A binder at this site has to settle against helices where small and greasy side chains lie among charged ones, covering the nonpolar surface without leaving polar groups stranded. The target is a Dabb family protein from Acidimicrobiia, and the binder is a nanobody. Nothing here is measured: structures and outcomes alike are computed.

Target sequence: MIHHVVMFRFRDGVTDDQVTGMHRAITAMPDAIDTIVEYRCGADLDLTDGTWDYALVGSFRTWDDYEVYRDHPVHQSILSDVISPLVAEKARVQFET

Starting nanobody, numbered sequentially along the chain: QVQLVESGGGLVRTGGSLRLSCAASGSDSFYIATKWYRQAPGLQREWIATINIFGFAKYASSVEGRFTGSRENEETVYLYLNNLEPEDTAVYYCEVLDVLEAETYWGQGTQVTVSS

Co-folded model of the target and the binder:
Amino acid sequence: MIHHVVMFRFRDGVTDDQVTGMHRAITAMPDAIDTIVEYRCGADLDLTDGTWDYALVGSFRTWDDYEVYRDHPVHQSILSDVISPLVAEKARVQFET
Amino acid sequence: QVQLVESGGGLVRTGGSLRLSCAASGSDSFYIATKWYRQAPGLQREWIATINIFGFAKYASSVEGRFTGSRENEETVYLYLNNLEPEDTAVYYCEVLDVLEAETYWGQGTQVTVSS
């Protein structure tokens, strides 16, 4: 099982409504992309210092299945048109279990 | 199913202005952005603008500073064409991606003609 983990820090001035709209777009991805086994995401709880603003975890059976997701037109459009305008920084890690 | 209708094209003189609109409709649809393209006679279709769900706009360098996109609501966007030149003569199309159906849709286009 391949796990793809991403965290975002938002640009200055990003609003709660914009985060809600981005979250709606991100949570639609499993409906469009059949290779996603599990997909969890959400905004930071804002309960401790030093945390990032948003995270997602996607799970895939194989690396090839992750590459289908990575290159999928729906994922690319959400990334370029919705996520990128709001996000100042991202961090990623990918691991296997 | 999504239906797109472009409108607002017409004949204007060099230096003139037009407002194009793109109206999308369909049940159980989720659009993340509206994209504008144009196709001049004998040329390939050219991307010119993207207006996302937040109203943020990006432009091709050929139109930046002269064209302005705005979002009225989830279904309707406008493209304001200012300081038009004869080279802007083309059929203007809008495109949307329905995320839930994973499908793209195009309108039939609206003609813009700029006379010298």

Initially, the binder's CDR1 rests F30 against target R24, A25 and A28, and I32 against target S77, I78 and V82. Binder A33, K35 and N52 surround the target's D81, while I53, F54 and F56 of CDR2 cover the target between Q18 and L86. Every replacement is in the binder.

The K35H, I53M, F54A variant is predicted to bind far worse than the starting design. Alanine only grazes target Q18, abandoning the ring's contacts with G21, M22, V82 and L86. H35 offers target D81 a hydrogen bond in place of a salt bridge, while M53 keeps isoleucine's partners. Either loss could matter.

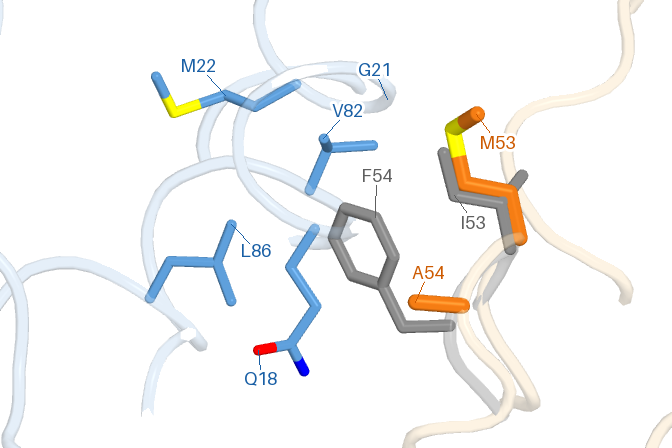
F54A and I53M near target Q18, G21, M22, V82 and L86, with old side chains gray, new ones orange and target residues blue. In every panel, a dashed line is a polar contact in that particular model; the text follows the consensus of the predictions, so the two can differ.

Once N52T is in the sequence, predicted affinity is much lower. Asparagine hydrogen-bonds to the backbone of target D81; threonine merely leans on that residue, and the K35 salt bridge and some CDR2 packing vanish too. The amide's reach and geometry probably help position its neighbours.

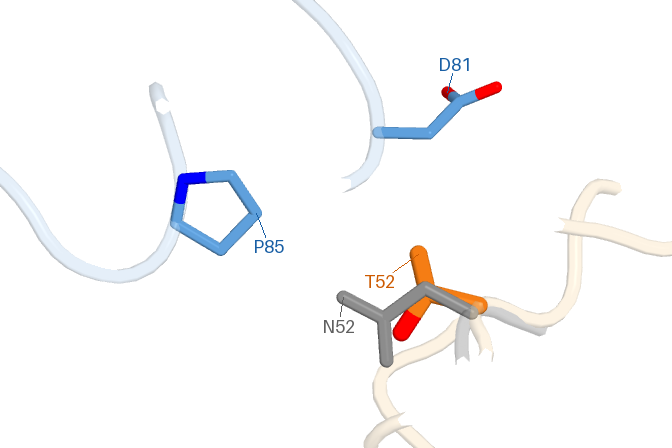
N52T beside target D81 and P85.

With F30Y and F56I in place, modelled binding rises, and this becomes the running best. Tyrosine keeps the ring against target R24, A25 and A28 and adds a hydrogen bond to the A25 backbone. I56 retains target P85 but gives up L86, and I53 leaves V82. The new bond is a plausible cause, though this step does not isolate it.

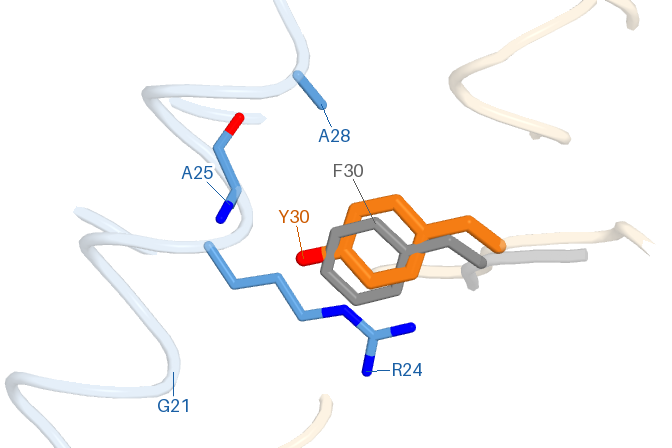
F30Y with target G21, R24, A25 and A28.

For F54R, the model expects binding to fall sharply. Phenylalanine lies against target Q18, G21, V82 and L86, whereas the arginine variant cannot be placed reliably. A flexible, charged side chain seems ill suited to this largely nonpolar patch.

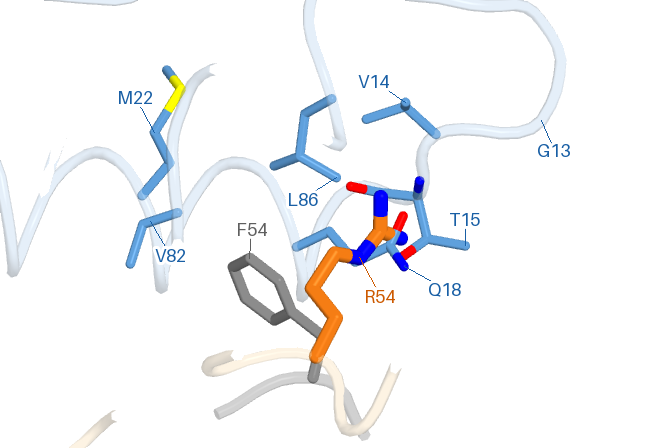
F54R laid onto the earlier design's pose, near target Q18, M22, V82 and L86.

The I32V variant is predicted to bind better and becomes the running best. One carbon smaller, valine keeps target V82 but releases S77 and I78. Lost contacts do not explain a gain; perhaps the smaller residue fits more comfortably.

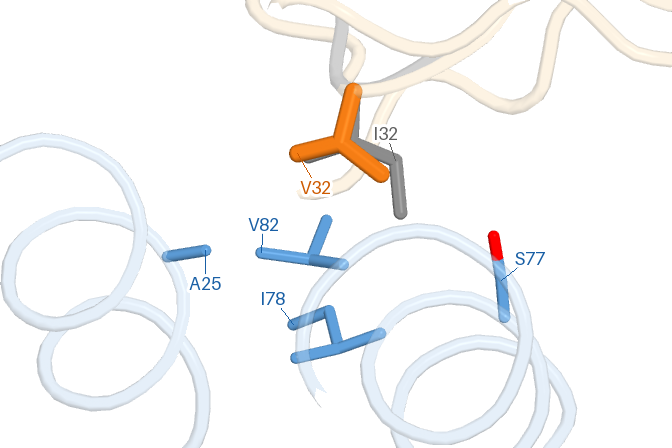
I32V among target A25, S77, I78 and V82.

Once A33V and F54W are introduced, expected affinity is far lower. Both enlarge residues already touching the target, A33 at D81 and F54 around V82, and the binder's position becomes uncertain. Crowding at either place is conceivable.

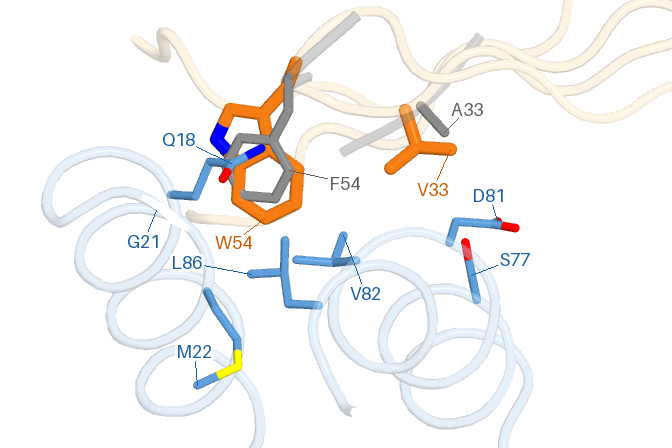
F54W and A33V near target Q18, G21, M22, D81, V82 and L86.

With S29A in place, predicted binding stays about level, and the running best stands. Neither version of this CDR1 residue touches the target consistently, so the hydroxyl appears dispensable.

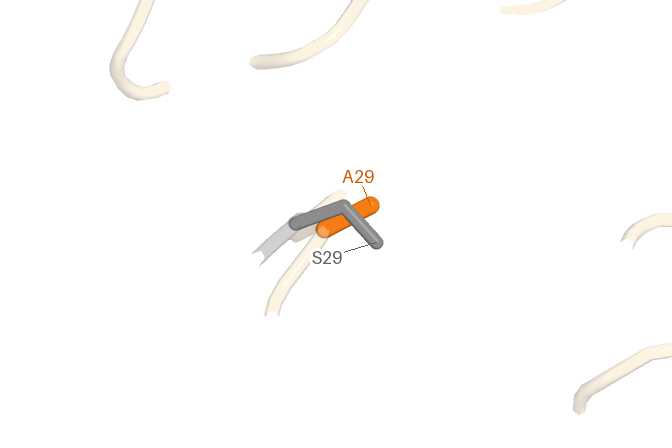
S29A, with no target residue close enough to draw.

For Y30H, N52K and K58R, the model expects a steep fall and finds no dependable arrangement. The step removes the residues that hydrogen-bond to the target backbone at A25 and D81. These seem likelier causes than the change at K58, which only brushes target S80.

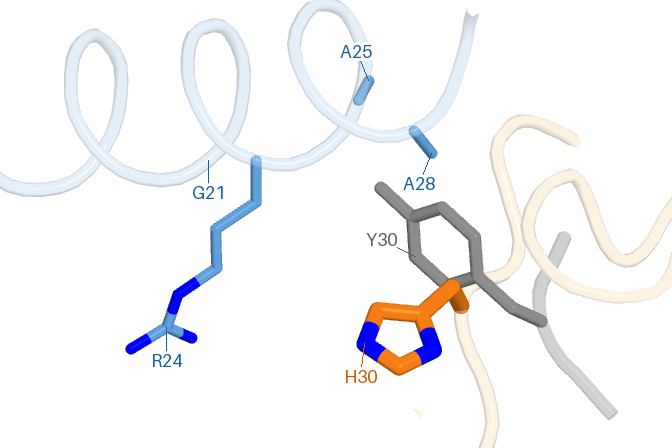
Y30H beside target G21, R24, A25 and A28.

The V32R, K58V variant is also predicted to bind far worse, with no trustworthy pose. A long, charged arginine may be hard to accommodate where compact valine meets target V82, although the CDR2 change could contribute.

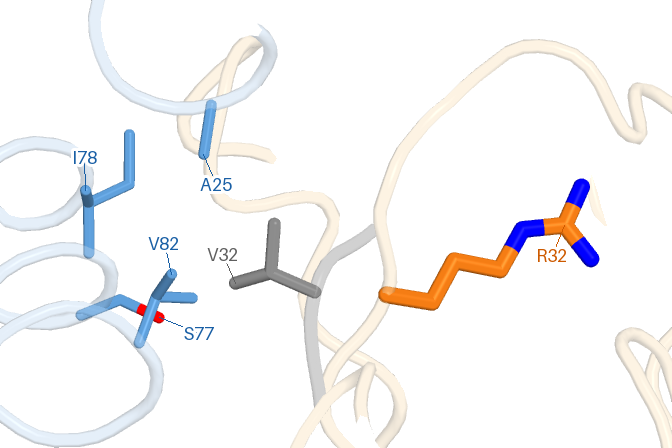
V32R laid onto the earlier design's pose, near target A25, S77, I78 and V82.

Once F54D is in the sequence, computed affinity drops steeply. Aspartate loses target G21 and V82 and only skims Q18 and L86. A short carboxylate, costly to strip of water, probably cannot stand in for a broad hydrophobic ring.

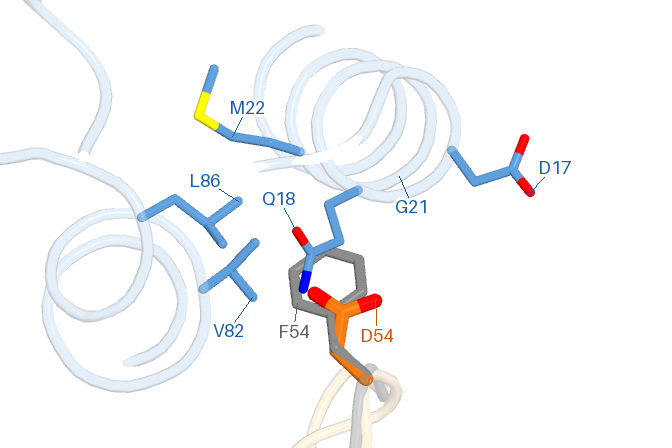
F54D among target Q18, G21, M22, V82 and L86.

With Y30A, F54W and L100V in place, modelled binding falls. A30 loses tyrosine's packing and hydrogen bond, while W54 keeps phenylalanine's partners, so tryptophan can apparently fit. In CDR3, V100 stays as marginal as leucine, and binder L97 and V99 gain target P73 and I78. The missing tyrosine is the most evident loss, but is not tested alone.

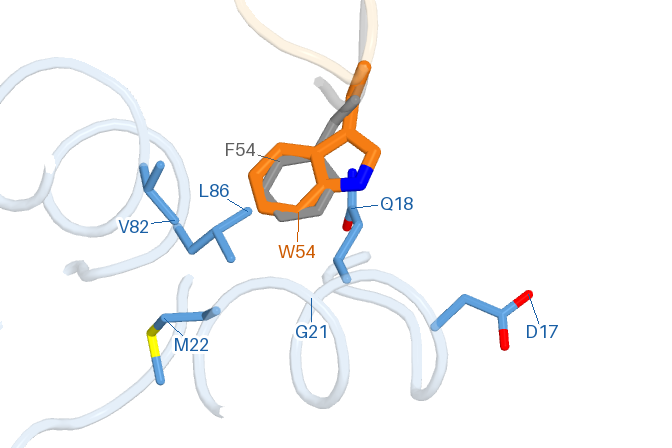
F54W with target Q18, G21, M22, V82 and L86.

For V32L, T50G and L97R, the model expects a large decline. R97 trades packing against target V74 for a hydrogen bond to S77 and a salt bridge with D81. However, L32 loses target V82, G50 loses a faint touch on D81, and Y30 slips off A28. The new polar bonds apparently fail to repay the lost packing.

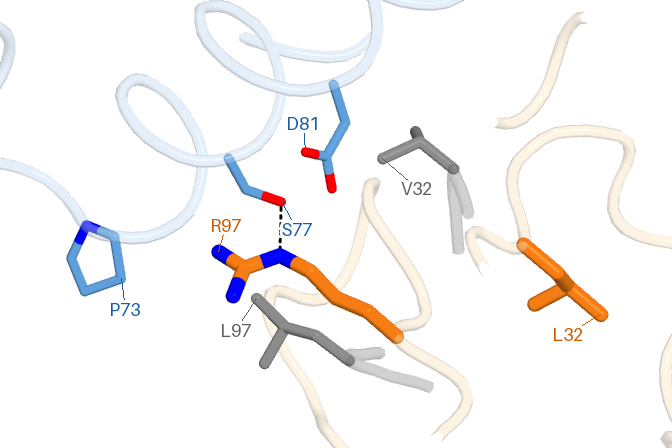
L97R and V32L near target P73, S77 and D81, with the old binder laid onto the new pose.

The F54R variant, now made in the design carrying V32, is again predicted to bind far worse. The complex is again unresolved, reinforcing the inference that the patch around target V82 and L86 disfavors charge.

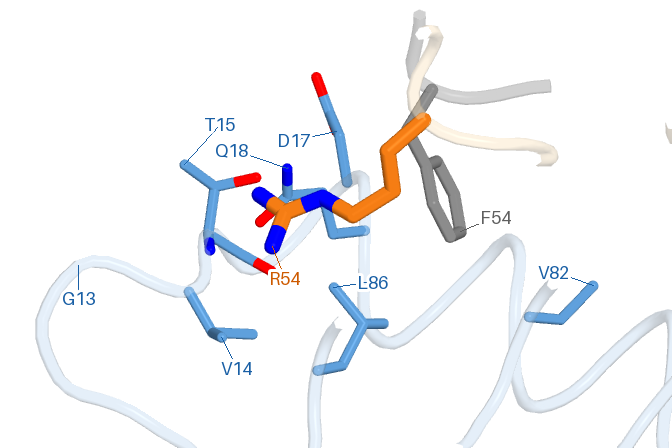
F54R laid onto the earlier design's pose, near target D17, Q18, V82 and L86.

Once N52L, F54Y and K58T are present, expected affinity is much lower and the binding geometry is uncertain. Leucine cannot make asparagine's hydrogen bond to target D81, and tyrosine brings a hydroxyl to the nonpolar patch. Their effects cannot be separated from each other or from K58T.

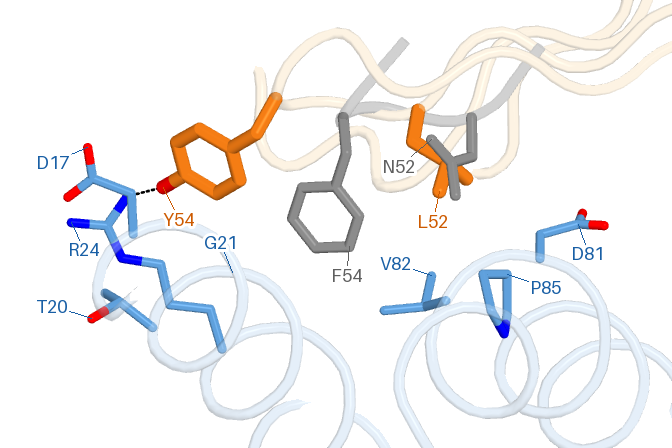
F54Y and N52L near target G21, R24, D81, V82 and P85.

With I53M, K58D and L100Y in place, predicted binding rises, and all three enter the running best. M53 settles against target G21, and Y100 against A28 and D31, where their predecessors made only glancing contact. D58 gives up lysine's light touch on target S80. Fuller coverage of small target residues may explain the gain, though no single replacement can claim it.

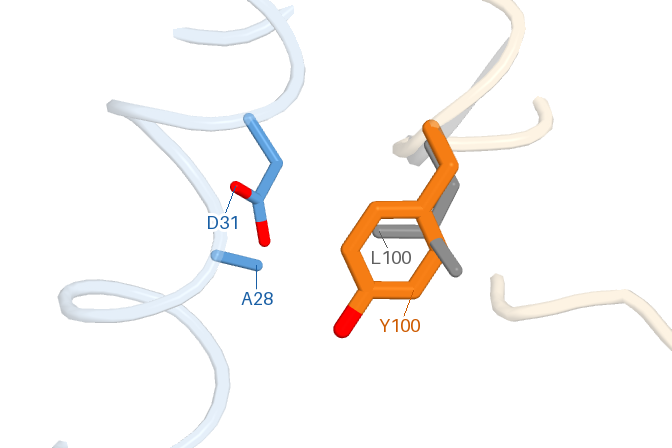
L100Y beside target A28 and D31.

For A57P, the model expects binding to hold, and the replacement is not kept. Neither residue engages the target steadily. Binder M53 picks up target V82, without apparent benefit.

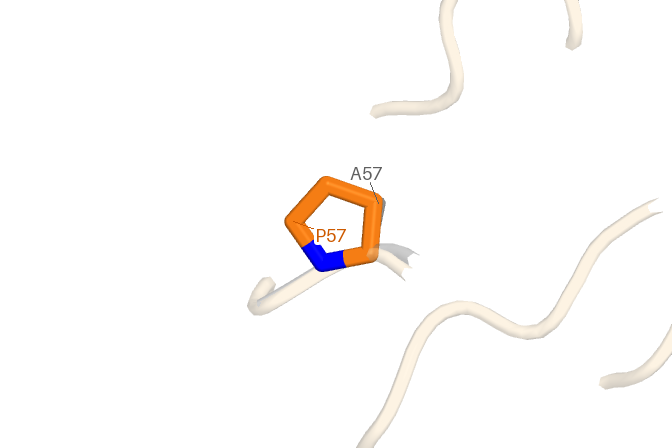
A57P, with no target residue close enough to draw.

The F54Y, L97F variant is predicted to bind far worse. Y54 hydrogen-bonds to the backbone of target V82 but leaves G21, and F97 adds S77 to leucine's P73 and V74. Although M53 gains target V82, the K35 salt bridge and I56's contact with P85 disappear. The larger side chains may shift the binder off these established contacts.

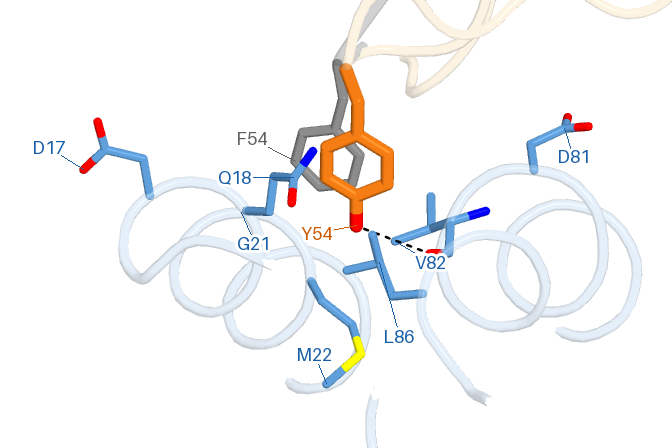
F54Y among target Q18, G21, D81, V82 and L86.

Once N52D is in the sequence, computed affinity is far lower. Aspartate has asparagine's shape but lacks its hydrogen-bond donor, and brings negative charge toward target D81, which it now scarcely reaches. Binder F54 exchanges V82 and L86 for D17, and I56 loses P85, though M53 gains V82. The amide again appears to keep CDR2 in register.

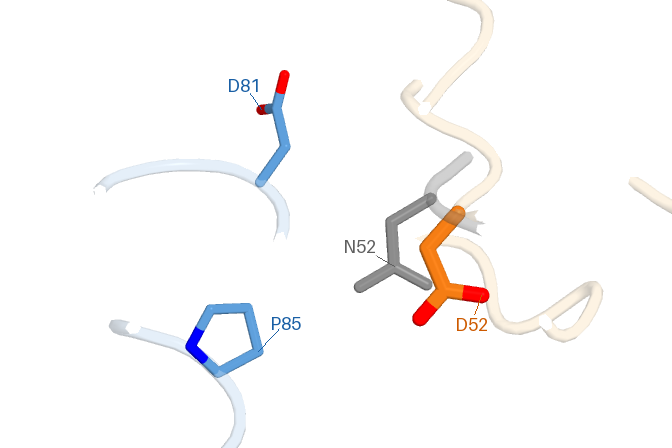
N52D beside target D81 and P85.

The best design overall carries F30Y, I32V, I53M, F56I, K58D and L100Y. It has a confidently modelled interface and is predicted to bind far better than the start.

Final sequence: QVQLVESGGGLVRTGGSLRLSCAASGSDSYYVATKWYRQAPGLQREWIATINMFGIADYASSVEGRFTGSRENEETVYLYLNNLEPEDTAVYYCEVLDVYEAETYWGQGTQVTVSS

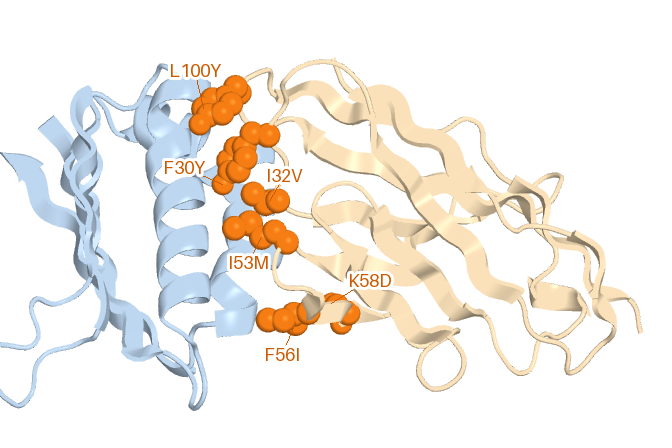
The final complex, with the target pale blue, the binder pale orange and side chains that differ from the start as orange spheres.

The predictions favor phenylalanine at binder position 54, covering target Q18, G21, V82 and L86, and asparagine at 52, bonded to the D81 backbone. Single replacements support both: charge at 54, and threonine or aspartate at 52, are best avoided. Compact valine is preferred to isoleucine at 32, against target V82.

With less direct evidence, they favor tyrosine at 30 for the target's R24, A25 and A28, and small A33 and positive K35 beside its D81. Hydrophobic and aromatic residues complete the interface: binder M53 on target G21, I56 on P85, L97 on P73 and V74, and Y100 on A28 and D31. Variants that gain a hydrogen bond or salt bridge while disturbing the contacts around target D81 and V82 are predicted to fare poorly.